# Nanobody substitutions against a Streptomyces ActVI-3 homologue

The target is a pyran ring cyclase/possible exporter (ActVI-3 homologue) from Streptomyces.

Target sequence, possibly a single domain of the protein: MKKKSAAGIAAALSISAATAMLSVASPANATGPGTSTSSTVGYVCQSRYDGAWFPINGYSRGFTTTAPAQVGKGVAFNVSFDPAPILAVGDYNKELTDIEVAYKVSPEARVLGYKLVGGSNLGTARFHVERRGAEFVVTSPDTLPGGVEFDLPTLVVVRAPSTAGTVTTAPGGSSFENRSFGWNRLHPANNQWDPFQCYANPATPVVFSTTNVA

Starting nanobody (VHH), numbered sequentially rather than by an antibody scheme: QVQLVESGGGLVQAGGSLRLSCAASGRTSSFDYMGWFRQAPGKERESVAAISRKDGSTHYADSVKGRFTISRDNSKNTVYLQMNSLKPEDTAVYYCAAYRVVNGGEVEFDVYWGQGTQVTVSS

Predicted complex (target, then binder):
Amino acid sequence: MKKKSAAGIAAALSISAATAMLSVASPANATGPGTSTSSTVGYVCQSRYDGAWFPINGYSRGFTTTAPAQVGKGVAFNVSFDPAPILAVGDYNKELTDIEVAYKVSPEARVLGYKLVGGSNLGTARFHVERRGAEFVVTSPDTLPGGVEFDLPTLVVVRAPSTAGTVTTAPGGSSFENRSFGWNRLHPANNQWDPFQCYANPATPVVFSTTNVA
Amino acid sequence: QVQLVESGGGLVQAGGSLRLSCAASGRTSSFDYMGWFRQAPGKERESVAAISRKDGSTHYADSVKGRFTISRDNSKNTVYLQMNSLKPEDTAVYYCAAYRVVNGGEVEFDVYWGQGTQVTVSS
């Protein structure tokens, strides 16, 4: 009763603390708004087509990540991940489904909360976040039309550092079974659904953001 | 409108070597990758090795890493597969393929196949 409505919800105020930290700078070593960094993630990919898996080398996607360069110890902060817009050419992609993008956050700060914001040309598709161990997978089982440029939602993660040091973020995923990026596509020529699967190339590692905790 | 001609298959004893060639002709600007696939009886066709025309990067199936090498001569629109330390399990029809990936990272698929060349590895 009272524990549920007051104390229990107060403990769940991690969302409220996240909101406060989004809007209120701590007096100790707080910095202003975050710094935006553009990154290109190179992937190792494969595509299923015509009864076979075809390796695709050199596929890449752009990301804009916003995070503070410095924060004070004990000061929560936001990291936002904004993937570049996608155009799946309609001649080869009638529809897409099961779109996924994976993000990894380093363990030096706790996760207080996360949400999706924005996106464009998503029609009725609804995106959500699945946790995959320490990773965040932005995904939807809904369909999107090919041939229309769309913008996936931005992932916002709230971090709570407790010790001095470095807090980083990077692409999630490590294999075709634990993917960094992908979808299923409906090919117009044969009306078959086939997967496109990628993981971040370990030969070209990417750091999306670095936040120093003083 | 793209033709692929394989050569170099044959019969070889285990531990031997073969070199496959695949020459592309016609509208060769219409693909970004060339590679080798193989199909043994009763099995699905599988990728063996591929090479990007764009940057020369390569891919190998785990079962052939360290034994097979793909290379290219872009001036001749030709790829080669050097197959060393051949095993009976490498017995298959080997197909050359050329395929296209749309610029900017979206996947488009047109696939051109060769007619295949038989490789038989006797024990």

All structures and binding outcomes here come from computational prediction, and none is measured.

## 1. Val111Leu

The first design models Val111Leu in the binder's CDR3, and the substitution appears to impair binding relative to the starting nanobody. Val111 rests against the target's Tyr49 and Phe54, two aromatic residues on strands. Leucine touches the same pair, so the contacts alone do not explain the loss. One possibility is that its longer side chain fits less comfortably against the rings. The starting sequence remains the current lead.

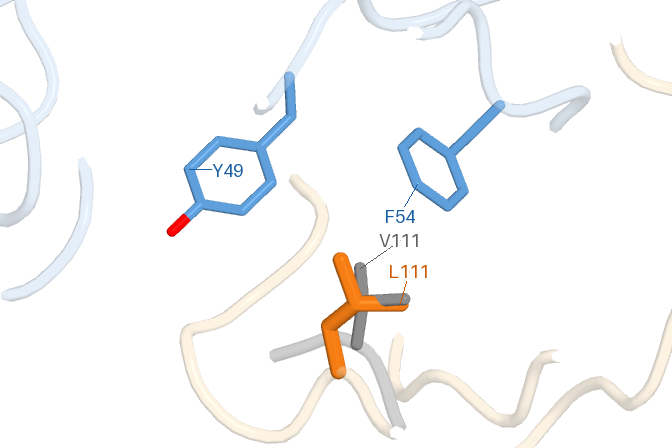
Binder substitution Val111Leu beside target Tyr49 and Phe54, with the old side chain in gray, the new one in orange and target residues in blue. In every panel, a dashed line is a polar contact in that particular model; some don't hold up in repeat predictions, and the text doesn't count them.

## 2. Gly105Arg

Predicted affinity for the Gly105Arg variant, also in CDR3, goes up. The glycine only grazes the target's Tyr59. Arginine packs against the target's Glu149 and forms a salt bridge with it, while its backbone hydrogen-bonds to that of target Leu87.

Nearby binder residues adjust as well. Val107 gives up its packing on target Phe196 but gains backbone-to-backbone hydrogen bonds with target Leu87 and Val89, and the backbone of Phe109 gains a hydrogen bond to target His187. The long, positively charged side chain plausibly anchors CDR3 at an acidic site and helps it lie along the target's loop. This design becomes the current lead.

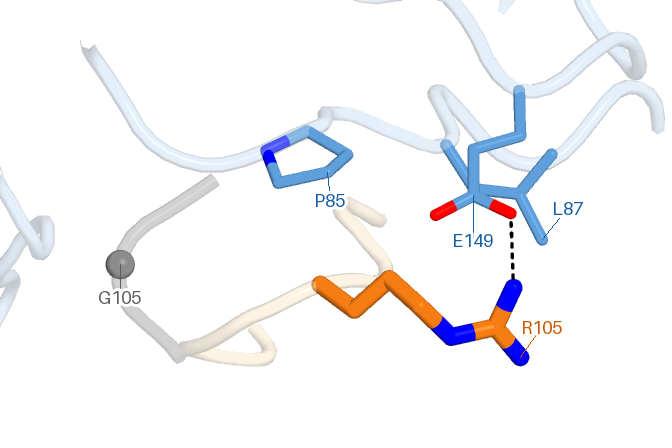
Gly105Arg with target Pro85, Leu87 and Glu149, the old binder overlaid on the new pose.

## 3. Ala97Asp

Ala97Asp, at the base of the binder's CDR3, is predicted to weaken binding severely. Alanine makes only marginal contact with the target's Phe54, yet with aspartate there is no reliably modeled complex to examine. A likely explanation is that a carboxylate is costly in a sheltered position near an aromatic ring, where it could also disturb the binder's own packing. The current lead keeps Ala97.

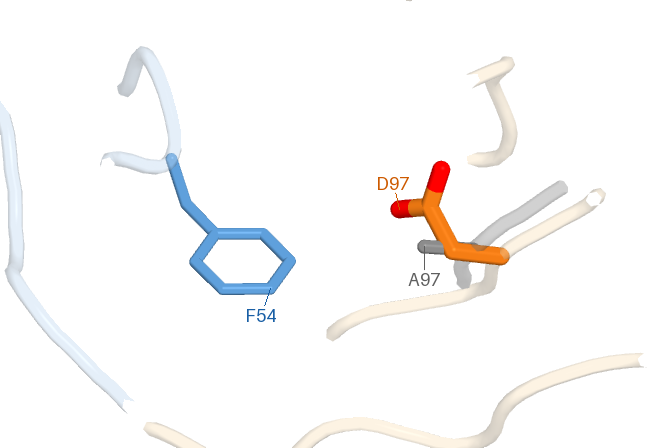
Ala97Asp shown with target Phe54.

## 4. Tyr99Phe

The Tyr99Phe change in CDR3 seems to hurt predicted binding a great deal. Tyr99 packs against the target's Phe54 and Pro55 and hydrogen-bonds to the Pro55 backbone. Phenylalanine, which lacks only the hydroxyl, retains the Phe54 contact but loses both interactions with Pro55.

The effects spread. Binder His59 also leaves Pro55, and binder Arg105 loses its salt bridge with target Glu149 and its backbone bond with target Leu87. A new contact between binder Trp113 and target Asp50 does not compensate. The hydroxyl therefore appears to help hold the wider interface in register, and Tyr99 is retained.

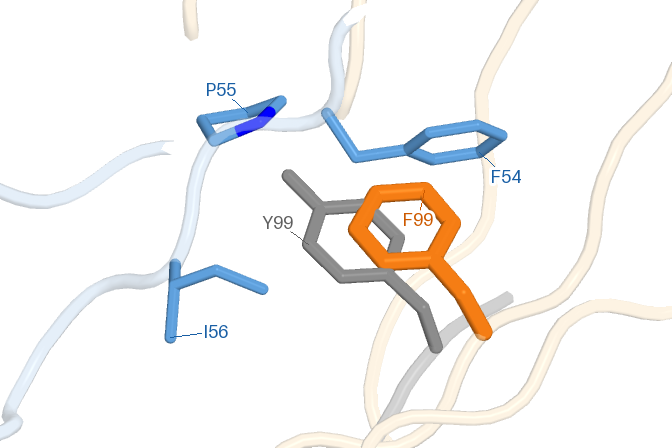
Tyr99Phe with target Phe54, Pro55 and Ile56.

## 5. Val111Phe

Modeled next is Val111Phe, which appears to impair binding to the target severely. Valine sits against the target's Tyr49 and Phe54, whereas the phenylalanine variant yields no dependable placement of the binder. An added ring might seem a natural partner for two aromatic residues, but it needs room. Taken with the milder loss for leucine, the result suggests a tight space in which the penalty grows with bulk. The current lead is unchanged.

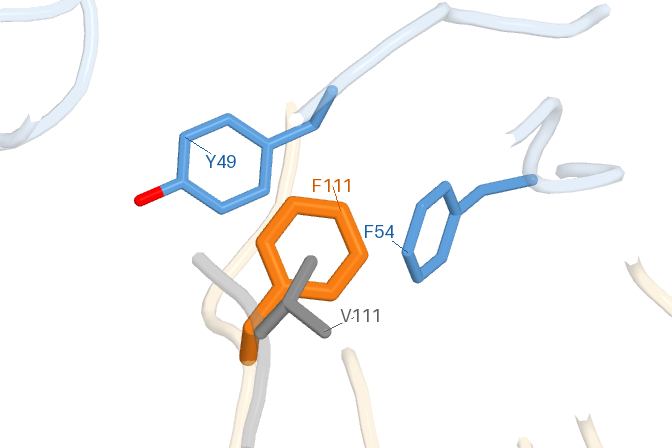
Val111Phe with target Tyr49 and Phe54.

## 6. Tyr33Ala

Predicted affinity for the CDR1 variant Tyr33Ala goes down. In the current lead, Tyr33 packs on the target's Ile56 and hydrogen-bonds to the backbone of target Gly58. Alanine makes no consistent contact with the target. Its methyl group is presumably too short to reach Ile56, and it has no polar group to offer the backbone. Because ring and hydroxyl are removed together, their contributions cannot be separated. Tyr33 stays.

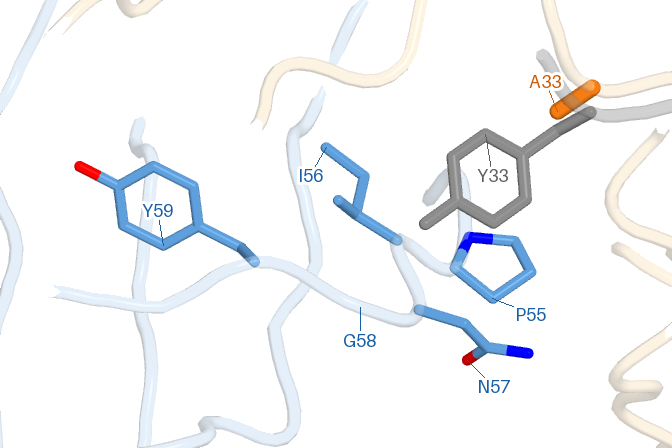
Tyr33Ala with target Pro55, Ile56, Asn57, Gly58 and Tyr59.

## 7. Glu106Lys

Glu106Lys, in CDR3, is predicted to leave binding essentially unchanged. Glutamate and lysine both pack on the target's Leu87 and Val89. These partners are nonpolar, so the contact probably uses the methylene groups common to both side chains and leaves the charged tip toward solvent. That would explain why reversing the charge matters so little. With no clear gain, the current lead keeps Glu106.

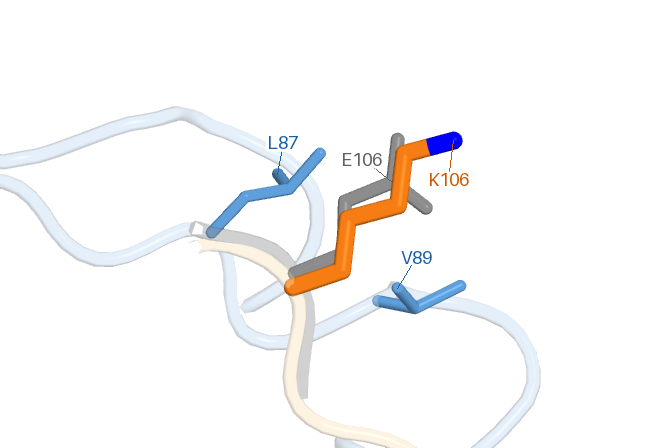
Glu106Lys with target Leu87 and Val89.

## 8. Tyr99Leu

In the prediction, the Tyr99Leu change seems to hurt badly. The binder's tyrosine supplies ring packing on target Phe54 and Pro55, along with a hydrogen bond to the Pro55 backbone. With leucine, the model does not settle on a credible binding arrangement. Leucine is hydrophobic, but it is shorter, lacks a flat face and cannot hydrogen-bond through its side chain, which suggests that nonpolar bulk is insufficient here. The substitution is not carried forward.

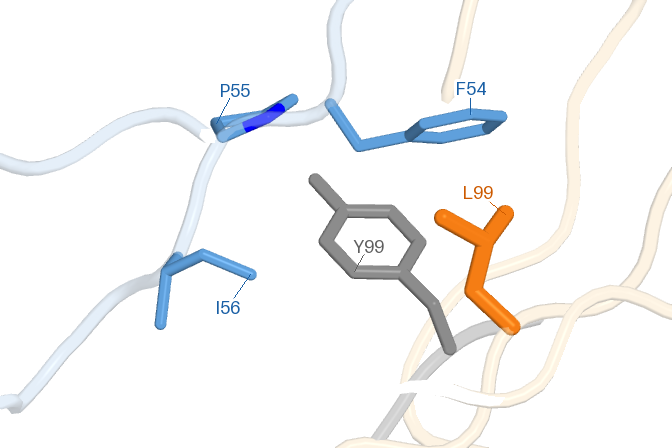
Tyr99Leu with target Phe54, Pro55 and Ile56.

## 9. Tyr99Met

This design models Tyr99Met, and the result is a large drop in predicted binding. The position of the binder on the target again becomes uncertain. Methionine is flexible and often packs well against aromatic rings such as the target's Phe54, but it cannot reproduce the tyrosine's hydrogen bond to target Pro55. Phenylalanine, leucine and methionine all lack the hydroxyl and all fare much worse, pointing to that bond as a key requirement. The current lead retains Tyr99.

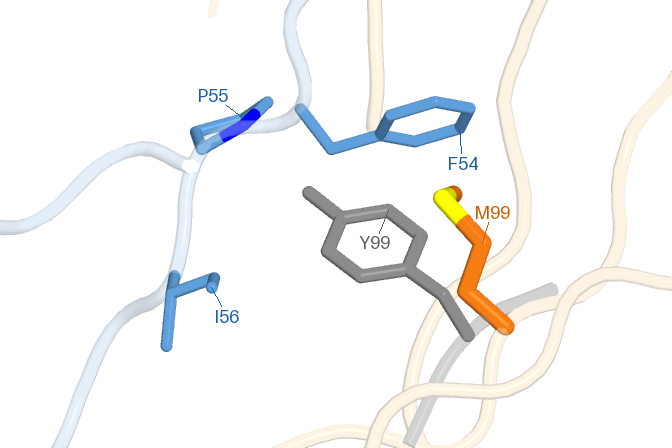
Tyr99Met with target Phe54, Pro55 and Ile56.

## 10. Glu108Gly and Asp110Glu

Predicted affinity for the variant combining Glu108Gly and Asp110Glu, both in CDR3, goes up. Glu108 packs on the target's Val89 and Tyr92, while the replacing glycine only brushes target Tyr92 and Asn93. At position 110, aspartate packs on Tyr92, and the longer glutamate both packs on it and forms a hydrogen bond with it.

The extra methylene may bring the carboxylate within better reach of the tyrosine. Glycine may also relax the loop, and it removes one of two neighboring negative charges. Neither substitution is tested alone, so the gain belongs to the pair. Both join Arg105 in the current lead.

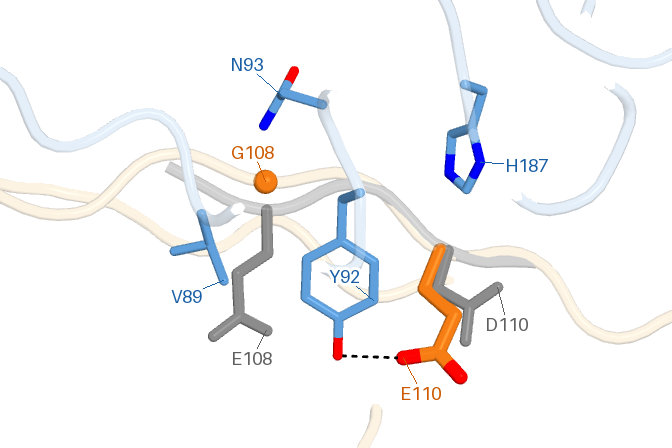
Glu108Gly and Asp110Glu with target Val89, Tyr92, Asn93 and His187.

## 11. Val111Pro

Val111Pro is predicted to strengthen binding to the target. Proline packs on the target's Tyr49 and Phe54 just as valine does, and the contact changes occur elsewhere in CDR3. Binder Arg100 and Val102 now pack on target Tyr92. Binder Glu110 loses its hydrogen bond to Tyr92 but gains packing on target His187.

Proline is compact, unlike leucine and phenylalanine, and its ring sits well against aromatic faces. It also restricts the backbone, which may hold CDR3 in a shape that fits around Tyr92. This design becomes the current lead.

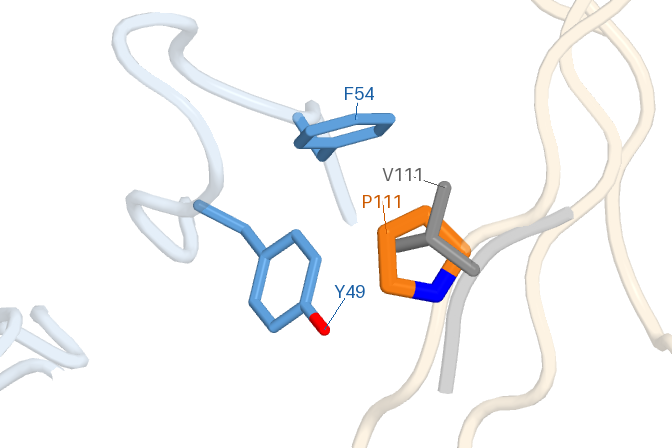
Val111Pro with target Tyr49 and Phe54.

## 12. Phe109Tyr

The Phe109Tyr change in CDR3 seems to hurt, with a large fall in predicted affinity. Phe109 lies among the target's Ser47, Tyr49, Phe54 and Ile56, and its backbone hydrogen-bonds to target His187. Tyrosine makes none of these contacts. It instead packs on and hydrogen-bonds to target Tyr92, and the binder shifts on the target.

Binder Arg100 loses its packing and hydrogen bond with Tyr92, and framework Phe37 leaves target Ala52. New hydrogen bonds from binder Ser57 and Thr58 to target Asn57, and packing of binder Asn103 on target Val89, do not offset the losses. The largely nonpolar pocket probably cannot accommodate the added hydroxyl. Phe109 is kept.

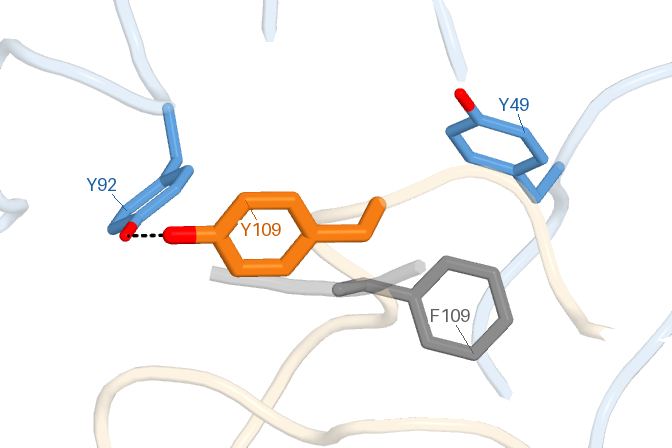
Phe109Tyr with target Tyr49 and Tyr92, the old binder overlaid on the new pose.

## 13. Pro111Asp

The substitution modeled here is Pro111Asp, and it appears to impair binding markedly. Aspartate still touches the target's Tyr49 and Phe54, but binder Arg100 and Val102 lose their contacts with target Tyr92. Binder Glu110 regains its hydrogen bond to Tyr92, binder Val107 returns to target Phe196, and binder Tyr33 packs on target Asn57, without rescuing the design.

The likely costs are a negative charge against two aromatic rings and the loss of proline's backbone restraint. Small size alone does not seem sufficient at this position. The current lead keeps Pro111.

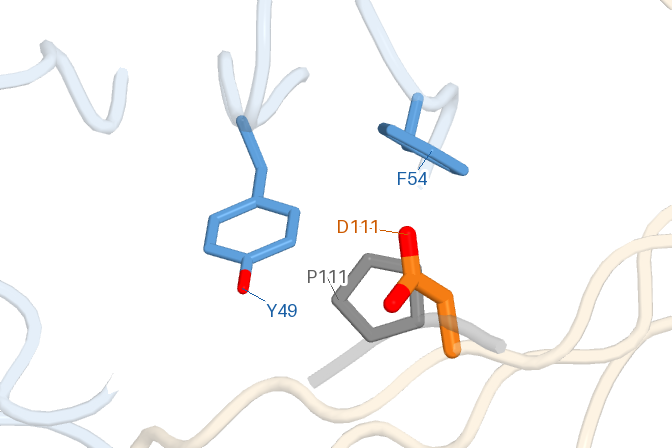
Pro111Asp with target Tyr49 and Phe54.

## 14. Phe109Val

Predicted affinity for the Phe109Val variant goes down sharply. Valine preserves the backbone hydrogen bond to target His187 and the packing on target Phe54, but no longer reaches target Ser47, Tyr49 or Ile56. Binder Val102 also leaves target Tyr92, and binder Asn103 loses its packing on target Tyr59 and its hydrogen bond to the target's Gly58 backbone.

Valine apparently underfills the pocket, loosening the rest of the loop. Together with the tyrosine result, this suggests that the site needs a large side chain without a polar tip. Phe109 remains.

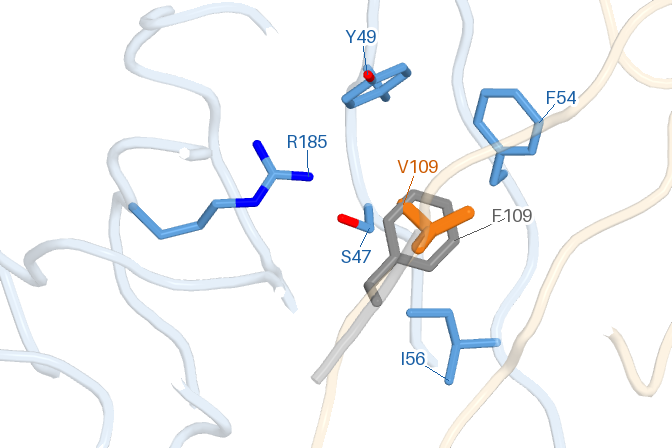
Phe109Val with target Ser47, Tyr49, Phe54, Ile56 and Arg185.

## 15. Gly104Ile

Gly104Ile, in CDR3, is predicted to weaken binding. The backbone of Gly104 hydrogen-bonds to the target's Arg61. Isoleucine loses that bond and makes only glancing contact with target Ser60, while binder Glu110 loses its packing on target His187. A bulky, beta-branched residue probably prevents the backbone shape or close approach that glycine allows. The current lead is unchanged.

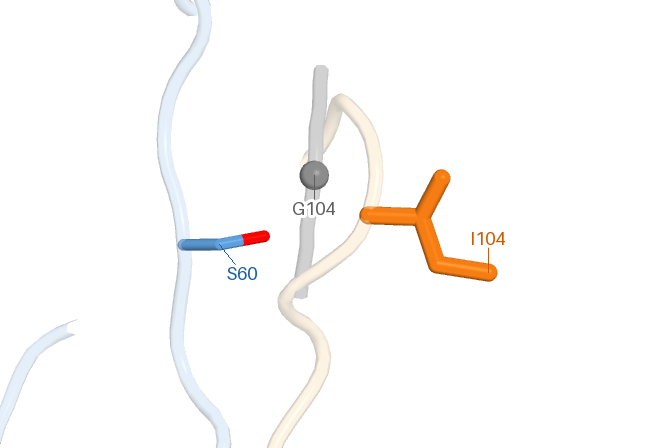
Gly104Ile shown with target Ser60.

## The best design

The best design overall is design 11, which carries Gly105Arg, Glu108Gly, Asp110Glu and Val111Pro. Its interface is modeled with confidence, and it is predicted to bind far better than the starting nanobody.

Final sequence: QVQLVESGGGLVQAGGSLRLSCAASGRTSSFDYMGWFRQAPGKERESVAAISRKDGSTHYADSVKGRFTISRDNSKNTVYLQMNSLKPEDTAVYYCAAYRVVNGREVGFEPYWGQGTQVTVSS

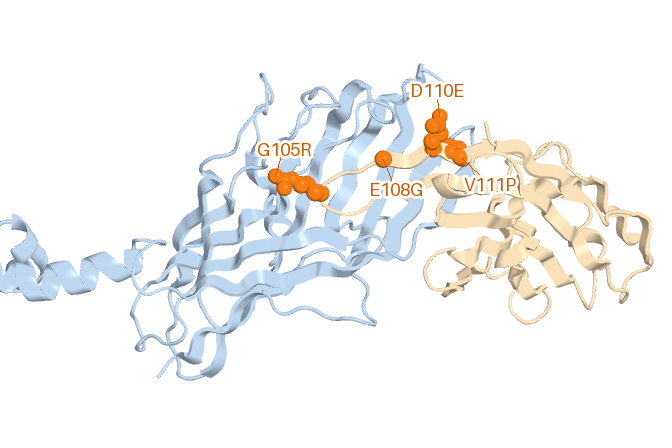
The whole final complex, with the target in pale blue, the binder in pale orange and side chains that differ from the start as orange spheres.

## What the target wants from a binder

The predictions favor a CDR3 fitted closely to the target's Tyr49, Phe54, Pro55 and Ile56. On the binder, this calls for tyrosine at 99 to hydrogen-bond to the target's backbone, phenylalanine at 109 to fill the nonpolar pocket, and a compact nonpolar residue at 111, with proline the best of those tried. Tyr33 adds support from CDR1. Framework residues Phe37, Glu44, Ser47 and Trp113 and CDR2 residue His59 also contact the target, but their importance is untested.

Elsewhere in CDR3, the models favor arginine at 105 opposite target Glu149, glycine at 104 beside target Arg61, and Gly108 with Glu110 as a pair near target Tyr92. Position 106 accepts either glutamate or lysine.

The predictions argue against aspartate at binder positions 97 or 111, extra bulk at 104 or 111, truncating Tyr33, and shrinking Phe109. They are also sensitive to a single hydroxyl, which should be kept at position 99 and avoided at position 109.